# Nanobody design against a Sphingomonadaceae integrase DNA-binding domain-containing protein

Target sequence: MGKLTGAQVRDIKIPGRYLDGDGLSLMITGSQKGYWVLRATVNGRRRDIGLGSLDLVKLARSREAAIDMRRDIQRGIAPVAEQKPNQ

Starting nanobody, numbered sequentially along the chain: EVKLVESGGGLVQPGGSLRLSCAASGSLSSFEVVGWYRQTPGKQRDLVADISRDGDTYYGDSVKGRFTISRDNTKNTVYLQMNSLKPEDTAVYYCYGFDDNWDFYWGQGTQVTVSS

This is the structural model for those sequences.
Amino acid sequence: MGKLTGAQVRDIKIPGRYLDGDGLSLMITGSQKGYWVLRATVNGRRRDIGLGSLDLVKLARSREAAIDMRRDIQRGIAPVAEQKPNQ
Amino acid sequence: EVKLVESGGGLVQPGGSLRLSCAASGSLSSFEVVGWYRQTPGKQRDLVADISRDGDTYYGDSVKGRFTISRDNTKNTVYLQMNSLKPEDTAVYYCYGFDDNWDFYWGQGTQVTVSS
Repeated sequence: MGKLTGAQVRDIKIPGRYLDGDGLSLMITGSQKGYWVLRATVNGRRRDIGLGSLDLVKLARSREAAIDMRRDIQRGIAPVAEQKPNQ
Repeated sequence: EVKLVESGGGLVQPGGSLRLSCAASGSLSSFEVVGWYRQTPGKQRDLVADISRDGDTYYGDSVKGRFTISRDNTKNTVYLQMNSLKPEDTAVYYCYGFDDNWDFYWGQGTQVTVSS
């Protein structure tokens, strides 16, 4: 299981998907913007849930957000995973 | 609700061309980035190309010079023009995007098969 470090997050130049573990990944776009994505199972279906941009959410905060989201899903509470974009 | 829906896949001979479309059911102008990943069986999805809201484009090394991504906000569609196709381009192509609310979207995929 690979874990990202703060230095790695700052230094990534090649766009793509970078795994941190437990379903959390950092996705770097071609324009070098970063986004945190959690892959989790919600109601028996695999979902990819955005947890925020790298500009606003540091690595440690993204891990906390992923833990909170997994906890909510396990308890049957997944409002972010089912949120419509136009709300 | 916003969905990304791919189309344009199919079977083509080596050296041929296809154009993939990714239609957004909402406003494409609210997306910070839209692009394409592709996946062959047993492998992880690889980034093929993407285009930012500002029009900046990126291409993976294996497709540079052969593929062109473009964005038409009036039609809410992103296009991937694939020229000089090779058997190695055979994959399921997935549209992806992040909107300005940090929501992430995958399409369901469209099969591209390049074989003689």

None of these binders was made or tested, and all structures and binding effects are predictions.

## Candidate 1: F98M

The predicted interaction between the target and the F98M variant suffered badly. F98, in the binder's CDR3, had rested against target M27, Y35 and V37, a hydrophobic patch on the strands. Methionine kept the hydrophobicity but gave up the flat, rigid ring, which may have mattered in this setting. The variant could not be placed reliably, and the starting design remained the template.

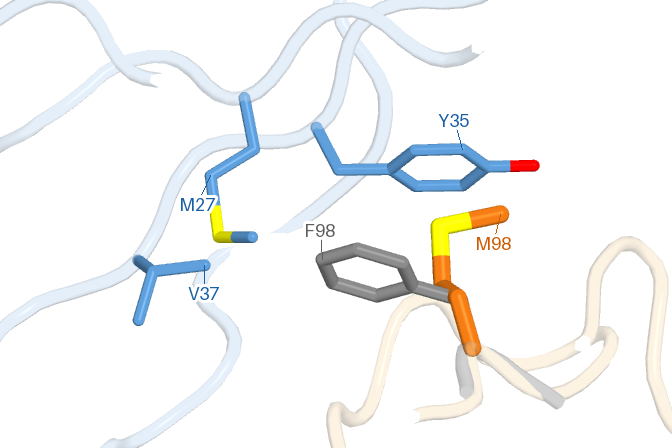
F98M laid onto the earlier pose beside target M27, Y35 and V37, with the old side chain gray, the new one orange and target residues blue. Throughout, dashed lines are the polar contacts of just the one model drawn; the text goes by what most predictions agree on, which may be fewer bonds.

## Candidate 2: V33I/F98P

Against the target, V33I/F98P was predicted to perform worse than the template. V33, in CDR1, had touched target T29. Isoleucine added bulk there, while proline removed the ring at 98 and constrained the CDR3 backbone. With no dependable pose, neither change could be singled out.

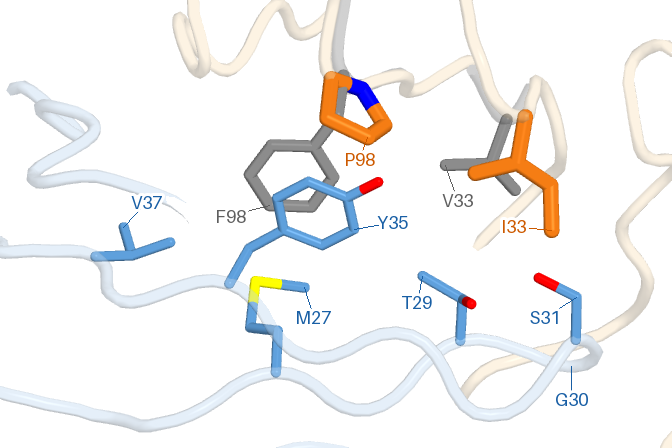
V33I/F98P with target M27, T29, G30, S31, Y35 and V37.

## Candidate 3: F98D/N101D

F98D/N101D was a large loss for predicted binding. In CDR3, N101 had made no lasting contact, whereas F98 had covered target M27, Y35 and V37. A carboxylate is costly to bury against such side chains, making F98D the likelier cause, though the changes came together and the pose was uncertain.

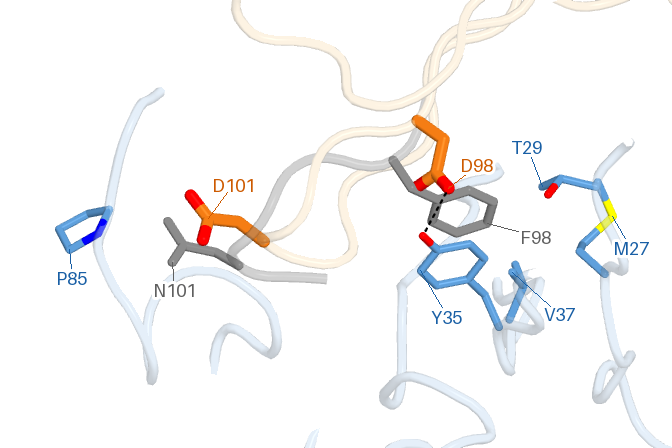
F98D/N101D with target M27, T29, Y35, V37 and P85.

## Candidate 4: D50I/Y58M

With D50I/Y58M swapped in, the nanobody ended up a much weaker binder in the prediction. In CDR2, D50 had hydrogen-bonded to the backbone of target G30, and Y58 had lain against target P15 and G30. Isoleucine cannot make that side-chain bond, and methionine has no ring to lay on a proline. Either loss could have loosened the hold on these loops, and no reliable pose emerged.

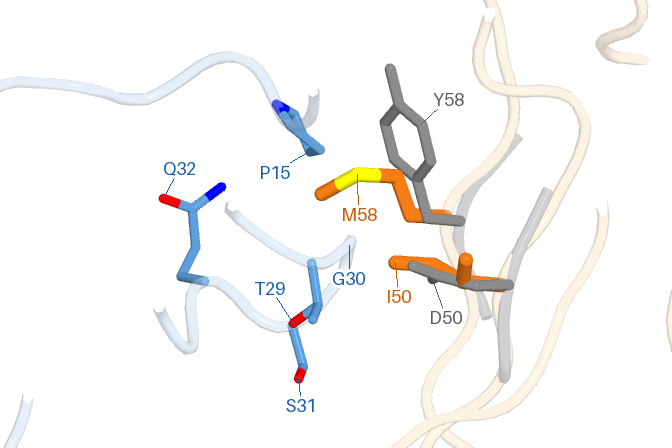
D50I/Y58M laid onto the earlier pose, with target P15, T29, G30, S31 and Q32.

## Candidate 5: E32Y/Y96L

The modelled interaction suffered with E32Y/Y96L. E32, in CDR1, had only grazed target Y35, and Y96, at the base of CDR3, had brushed target M27 and T29. The variant docked differently, with Y32 on target P85 and L96 on target P15. These new contacts apparently did not make up for leaving the original arrangement.

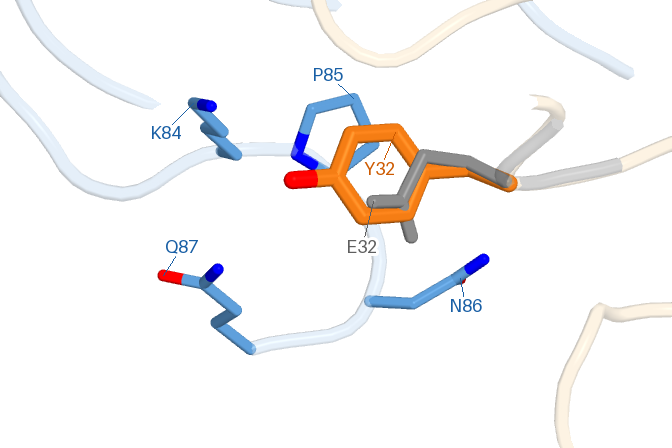
E32Y with the old binder laid onto the new pose, beside target K84, P85, N86 and Q87.

## Candidate 6: F98P/D99E

Against the target, F98P/D99E was predicted to perform on par with the template, which stayed in place. The pose shifted, and P98 kept contact with target Y35 but not M27 or V37. Neither acid at CDR3 position 99 engaged the target steadily. Phenylalanine at 98 was thus dispensable in this combination, though the contacts did not explain why.

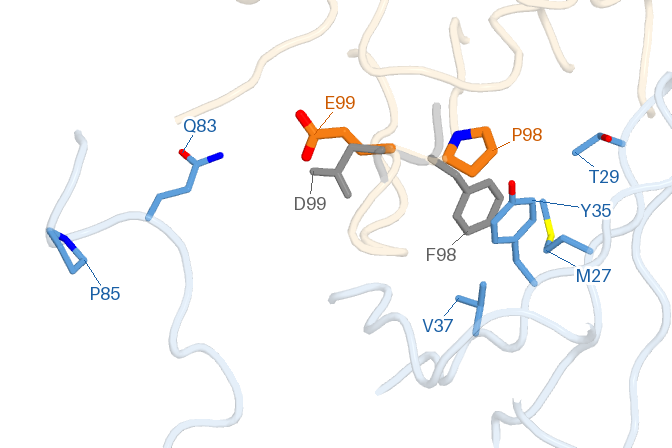
F98P/D99E with target M27, T29, Y35, V37, Q83 and P85.

## Candidate 7: D50G/F104W

D50G/F104W was a large loss for computed binding. Glycine removed the side chain that bonded to target G30. F104, in CDR3, had fitted against target M27, V37 and D48, where the larger tryptophan may have been crowded. The variant had no trustworthy pose to help separate these effects.

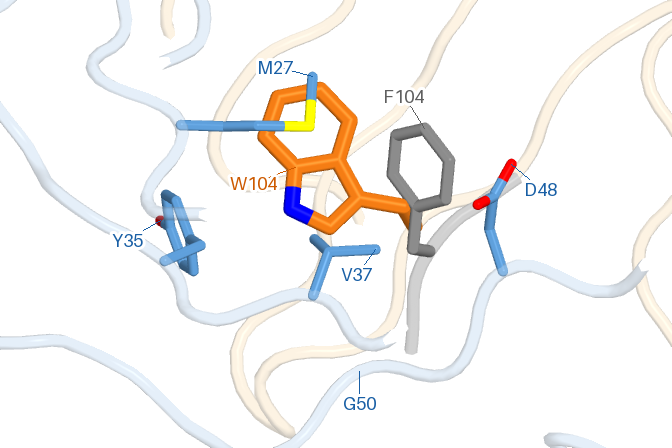
F104W laid onto the earlier pose, with target M27, Y35, V37, D48 and G50.

## Candidate 8: S52N/Y58W

Swapping in S52N/Y58W gave a stronger predicted binder, which became the template. In CDR2, N52 only grazed target S31, as the serine had, and W58 covered target P15 and G30, as the tyrosine had. A broader ring or a longer polar side chain might have improved the fit, but the unchanged contacts did not show which.

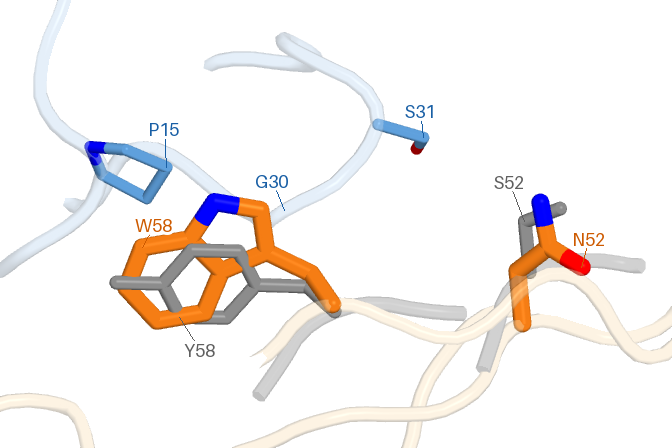
S52N/Y58W with target P15, G30 and S31.

## Candidate 9: D50Y/F104E

The predicted interaction suffered severely with D50Y/F104E. The binder adopted a different pose, in which Y50 lay against target P15 and G30 and bonded to the backbone of target K13 instead of G30. E104 left the phenylalanine's site on target M27, V37 and D48 and merely brushed target G16 and R17. A glutamate plausibly suited neither that hydrophobic surface nor its acidic edge, although D50Y may have contributed too.

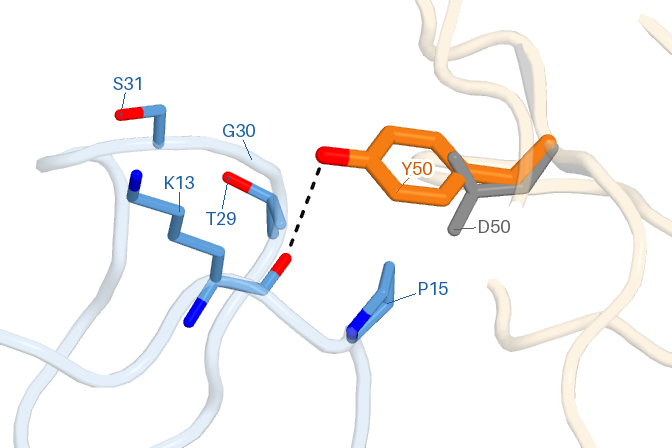
D50Y with the old binder laid onto the new pose, beside target K13, P15, T29, G30 and S31.

## Candidate 10: D103G

Against the target, D103G was predicted to perform far worse than the template. D103, in CDR3, had no steady contact, and the glycine only skimmed target D48. Yet the pose shifted: binder W102 lost target G52 and L56, and framework W106 lost target M27, while the binder's E1 and V2 reached target Q83 and K84. The aspartate may have helped hold CDR3 in shape, a job poorly suited to flexible glycine.

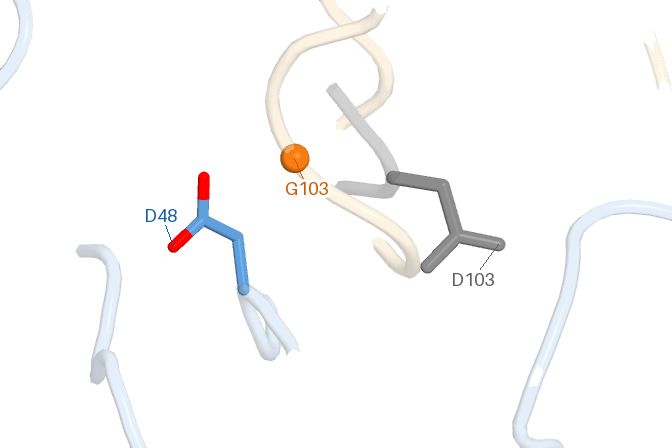
D103G with the old binder laid onto the new pose, beside target D48.

## Candidate 11: V33I/F98I

V33I/F98I was a loss for predicted binding. I33 still touched target T29, but I98 reached only Y35 of the target's hydrophobic patch. Binder F104 moved off target D48 and onto Y35 and G50. Thinner coverage of the patch may have hurt, but V33I had also appeared in the weaker of the F98P variants and remained a suspect.

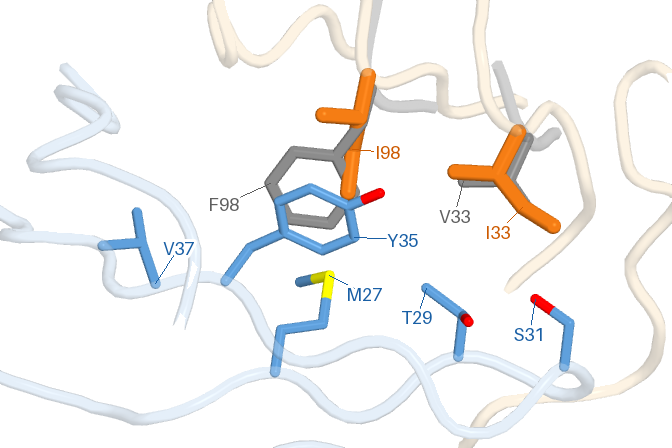
V33I/F98I with target M27, T29, S31, Y35 and V37.

## Candidate 12: W102T

With W102T swapped in, the nanobody was predicted to bind more strongly and became the template. The small threonine in CDR3 kept the tryptophan's contacts with target Y35 and G52 but gave up L56. Elsewhere, binder E32 formed a salt bridge with target K33, and framework L47 reached target G16. Removing bulk probably let the rest of the binder settle more favorably.

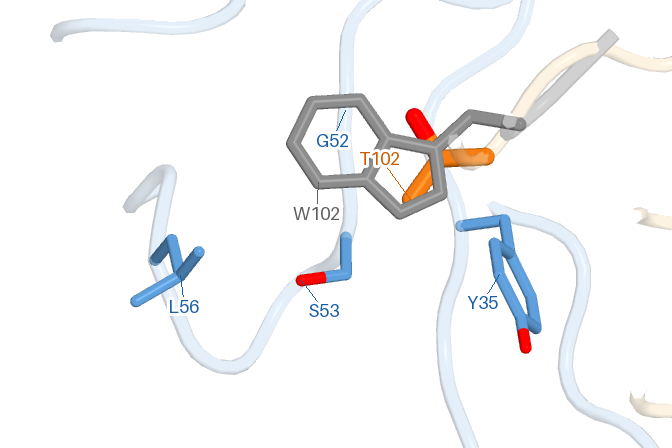
W102T with target Y35, G52, S53 and L56.

## Candidate 13: E32K

The modelled interaction was essentially unaffected by E32K, and the template was kept. Reversing the charge broke the salt bridge with target K33, and the lysine lay against target Y35 instead. Binder L47 also lost target G16. The salt bridge therefore seemed to be worth little, or the new contact offset its loss.

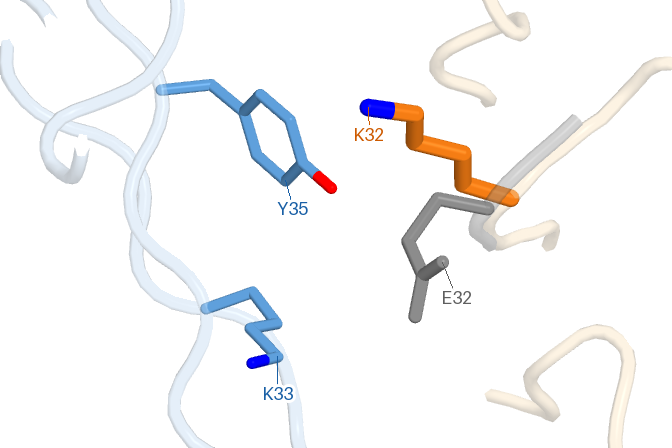
E32K with target K33 and Y35.

## Candidate 14: F98M/T102E

Against the target, F98M/T102E was predicted to perform better than the template and replaced it. Both new side chains touched target Y35, giving up target M27 and V37 at position 98 and target G52 at 102. The pose shifted, and the binder's CDR1 released target K33 and T29. In the framework, binder E1 formed a salt bridge with target R45 and binder Y37 reached target G16, though binder R45 approached the like-charged target R17.

F98M alone had been very damaging in the starting design. Its effect here probably depended on the surrounding changes and the new seating, and neither change could be credited separately.

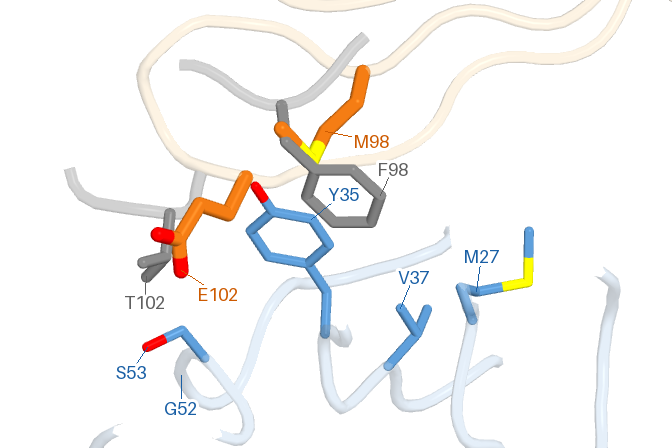
F98M/T102E with target M27, Y35, V37, G52 and S53.

## Candidate 15: Y96L/D103S

Y96L/D103S was a large loss for predicted binding, leaving no reliable pose. Y96 had only brushed target T29, but D103 in this template hydrogen-bonded to the backbone of target G50. Serine may have been too short to keep that bond or support the loop. Y96L had also featured in an earlier loss, so both changes were suspect.

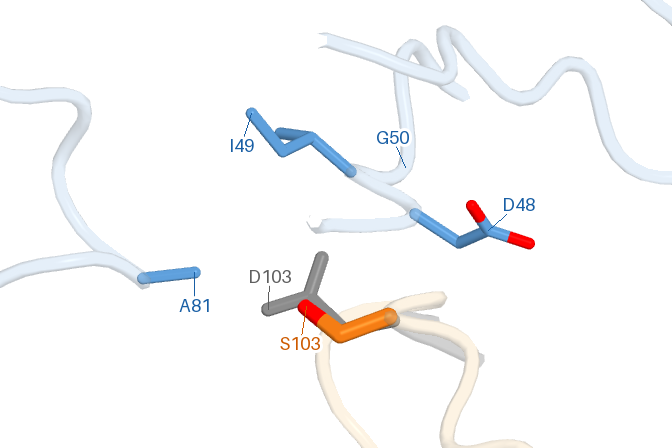
D103S laid onto the earlier pose, with target D48, I49, G50 and A81.

## Candidate 16: W58Y

Swapping in W58Y left the nanobody binding much like the template in the prediction, and W58 was retained. Tyrosine covered target P15 and G30 just as tryptophan had, so either aromatic ring seemed to suffice. This hinted that S52N had mattered in candidate 8, although the background had since changed.

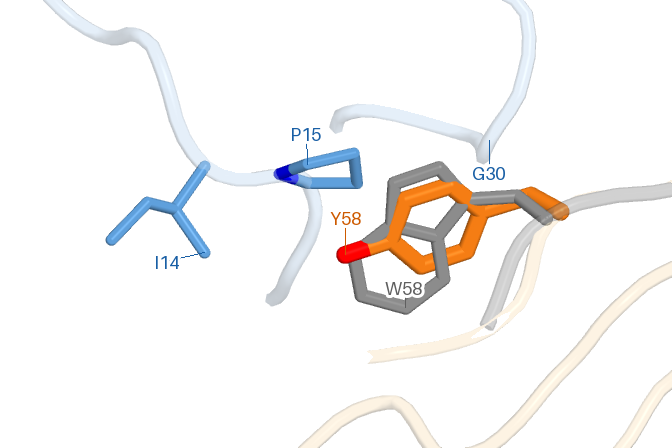
W58Y with target I14, P15 and G30.

## Candidate 17: N52D/E102Y

The predicted interaction suffered with N52D/E102Y. In the template, N52 hydrogen-bonded to target S31, whereas aspartate, which lacks the amide's donor group, made no lasting contact. Y102 touched target Y35, as the glutamate had. The lost bond was a plausible cause, but so was the return of a bulky ring to 102.

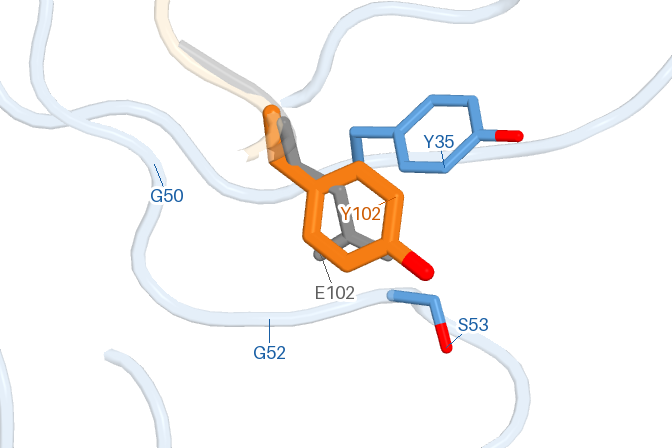
E102Y with target Y35, G50, G52 and S53.

## Candidate 18: D50Q/E102V

Against the target, D50Q/E102V was predicted to perform far worse than the template, and its placement was uncertain. Glutamine, longer and neutral, may have been unable to reproduce the aspartate's bond to target G30. Valine put a short, nonpolar side chain where E102 had met target Y35. Similarly shaped threonine had been tolerated there earlier, which pointed tentatively to D50Q.

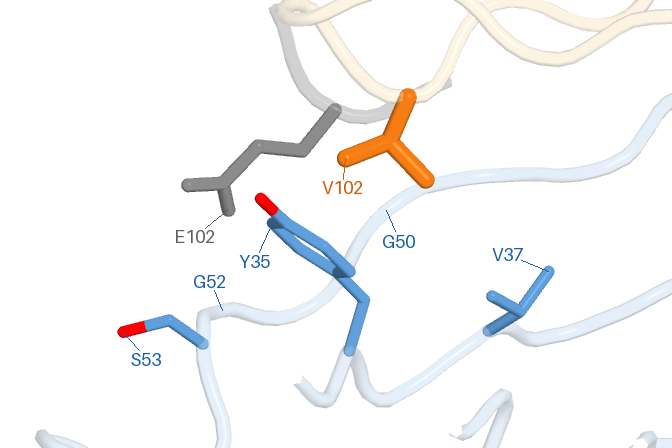
E102V with target Y35, V37, G50, G52 and S53.

## The resulting design

Candidate 14 was the best overall, carrying S52N/Y58W/F98M/W102E relative to the start. It was predicted to bind far better than the starting design, with a confidently modelled interface.

Final sequence: EVKLVESGGGLVQPGGSLRLSCAASGSLSSFEVVGWYRQTPGKQRDLVADINRDGDTWYGDSVKGRFTISRDNTKNTVYLQMNSLKPEDTAVYYCYGMDDNEDFYWGQGTQVTVSS

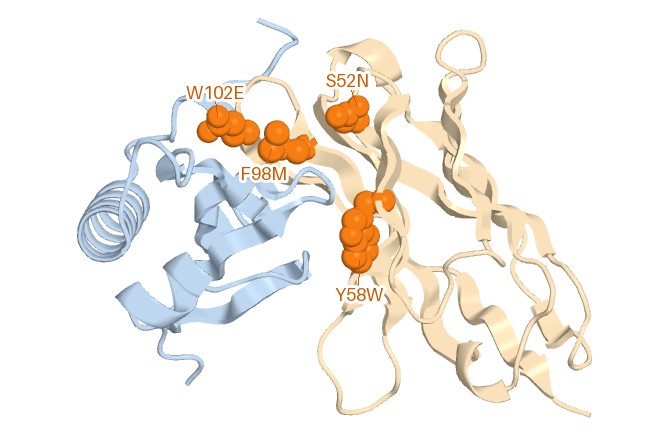
The whole final complex, with the target pale blue, the binder pale orange and side chains that differ from the start as orange spheres.

## What this target wants

The predictions favored hydrophobic coverage of target M27, Y35 and V37. Binder F104 spanned that patch, helped by framework Y37 and W106 on M27 and by M98 and E102 on Y35. Position 98 depended on context, with phenylalanine, methionine and proline each workable in some setting. At 102, threonine was preferred to tryptophan, and glutamate served alongside M98.

At the target's loops, the predictions favored tyrosine or tryptophan at binder 58 over P15 and G30, with binder L47 also on P15. Short polar side chains supplied hydrogen bonds: binder D50 to the G30 backbone, N52 to S31 and D103 to the G50 backbone. Binder W106 and the F104 backbone both bonded to target D48.

The clearest change to avoid was glycine at binder 103. Every variant that replaced binder D50, Y96 or F104, or carried V33I, also fared worse, although each included a second change. Salt bridges were less persuasive, since the one to target K33 was expendable and the one from binder E1 to target R45 was never examined alone. Binder R45 remained near target R17 and R39, a possible repulsion that no candidate explored.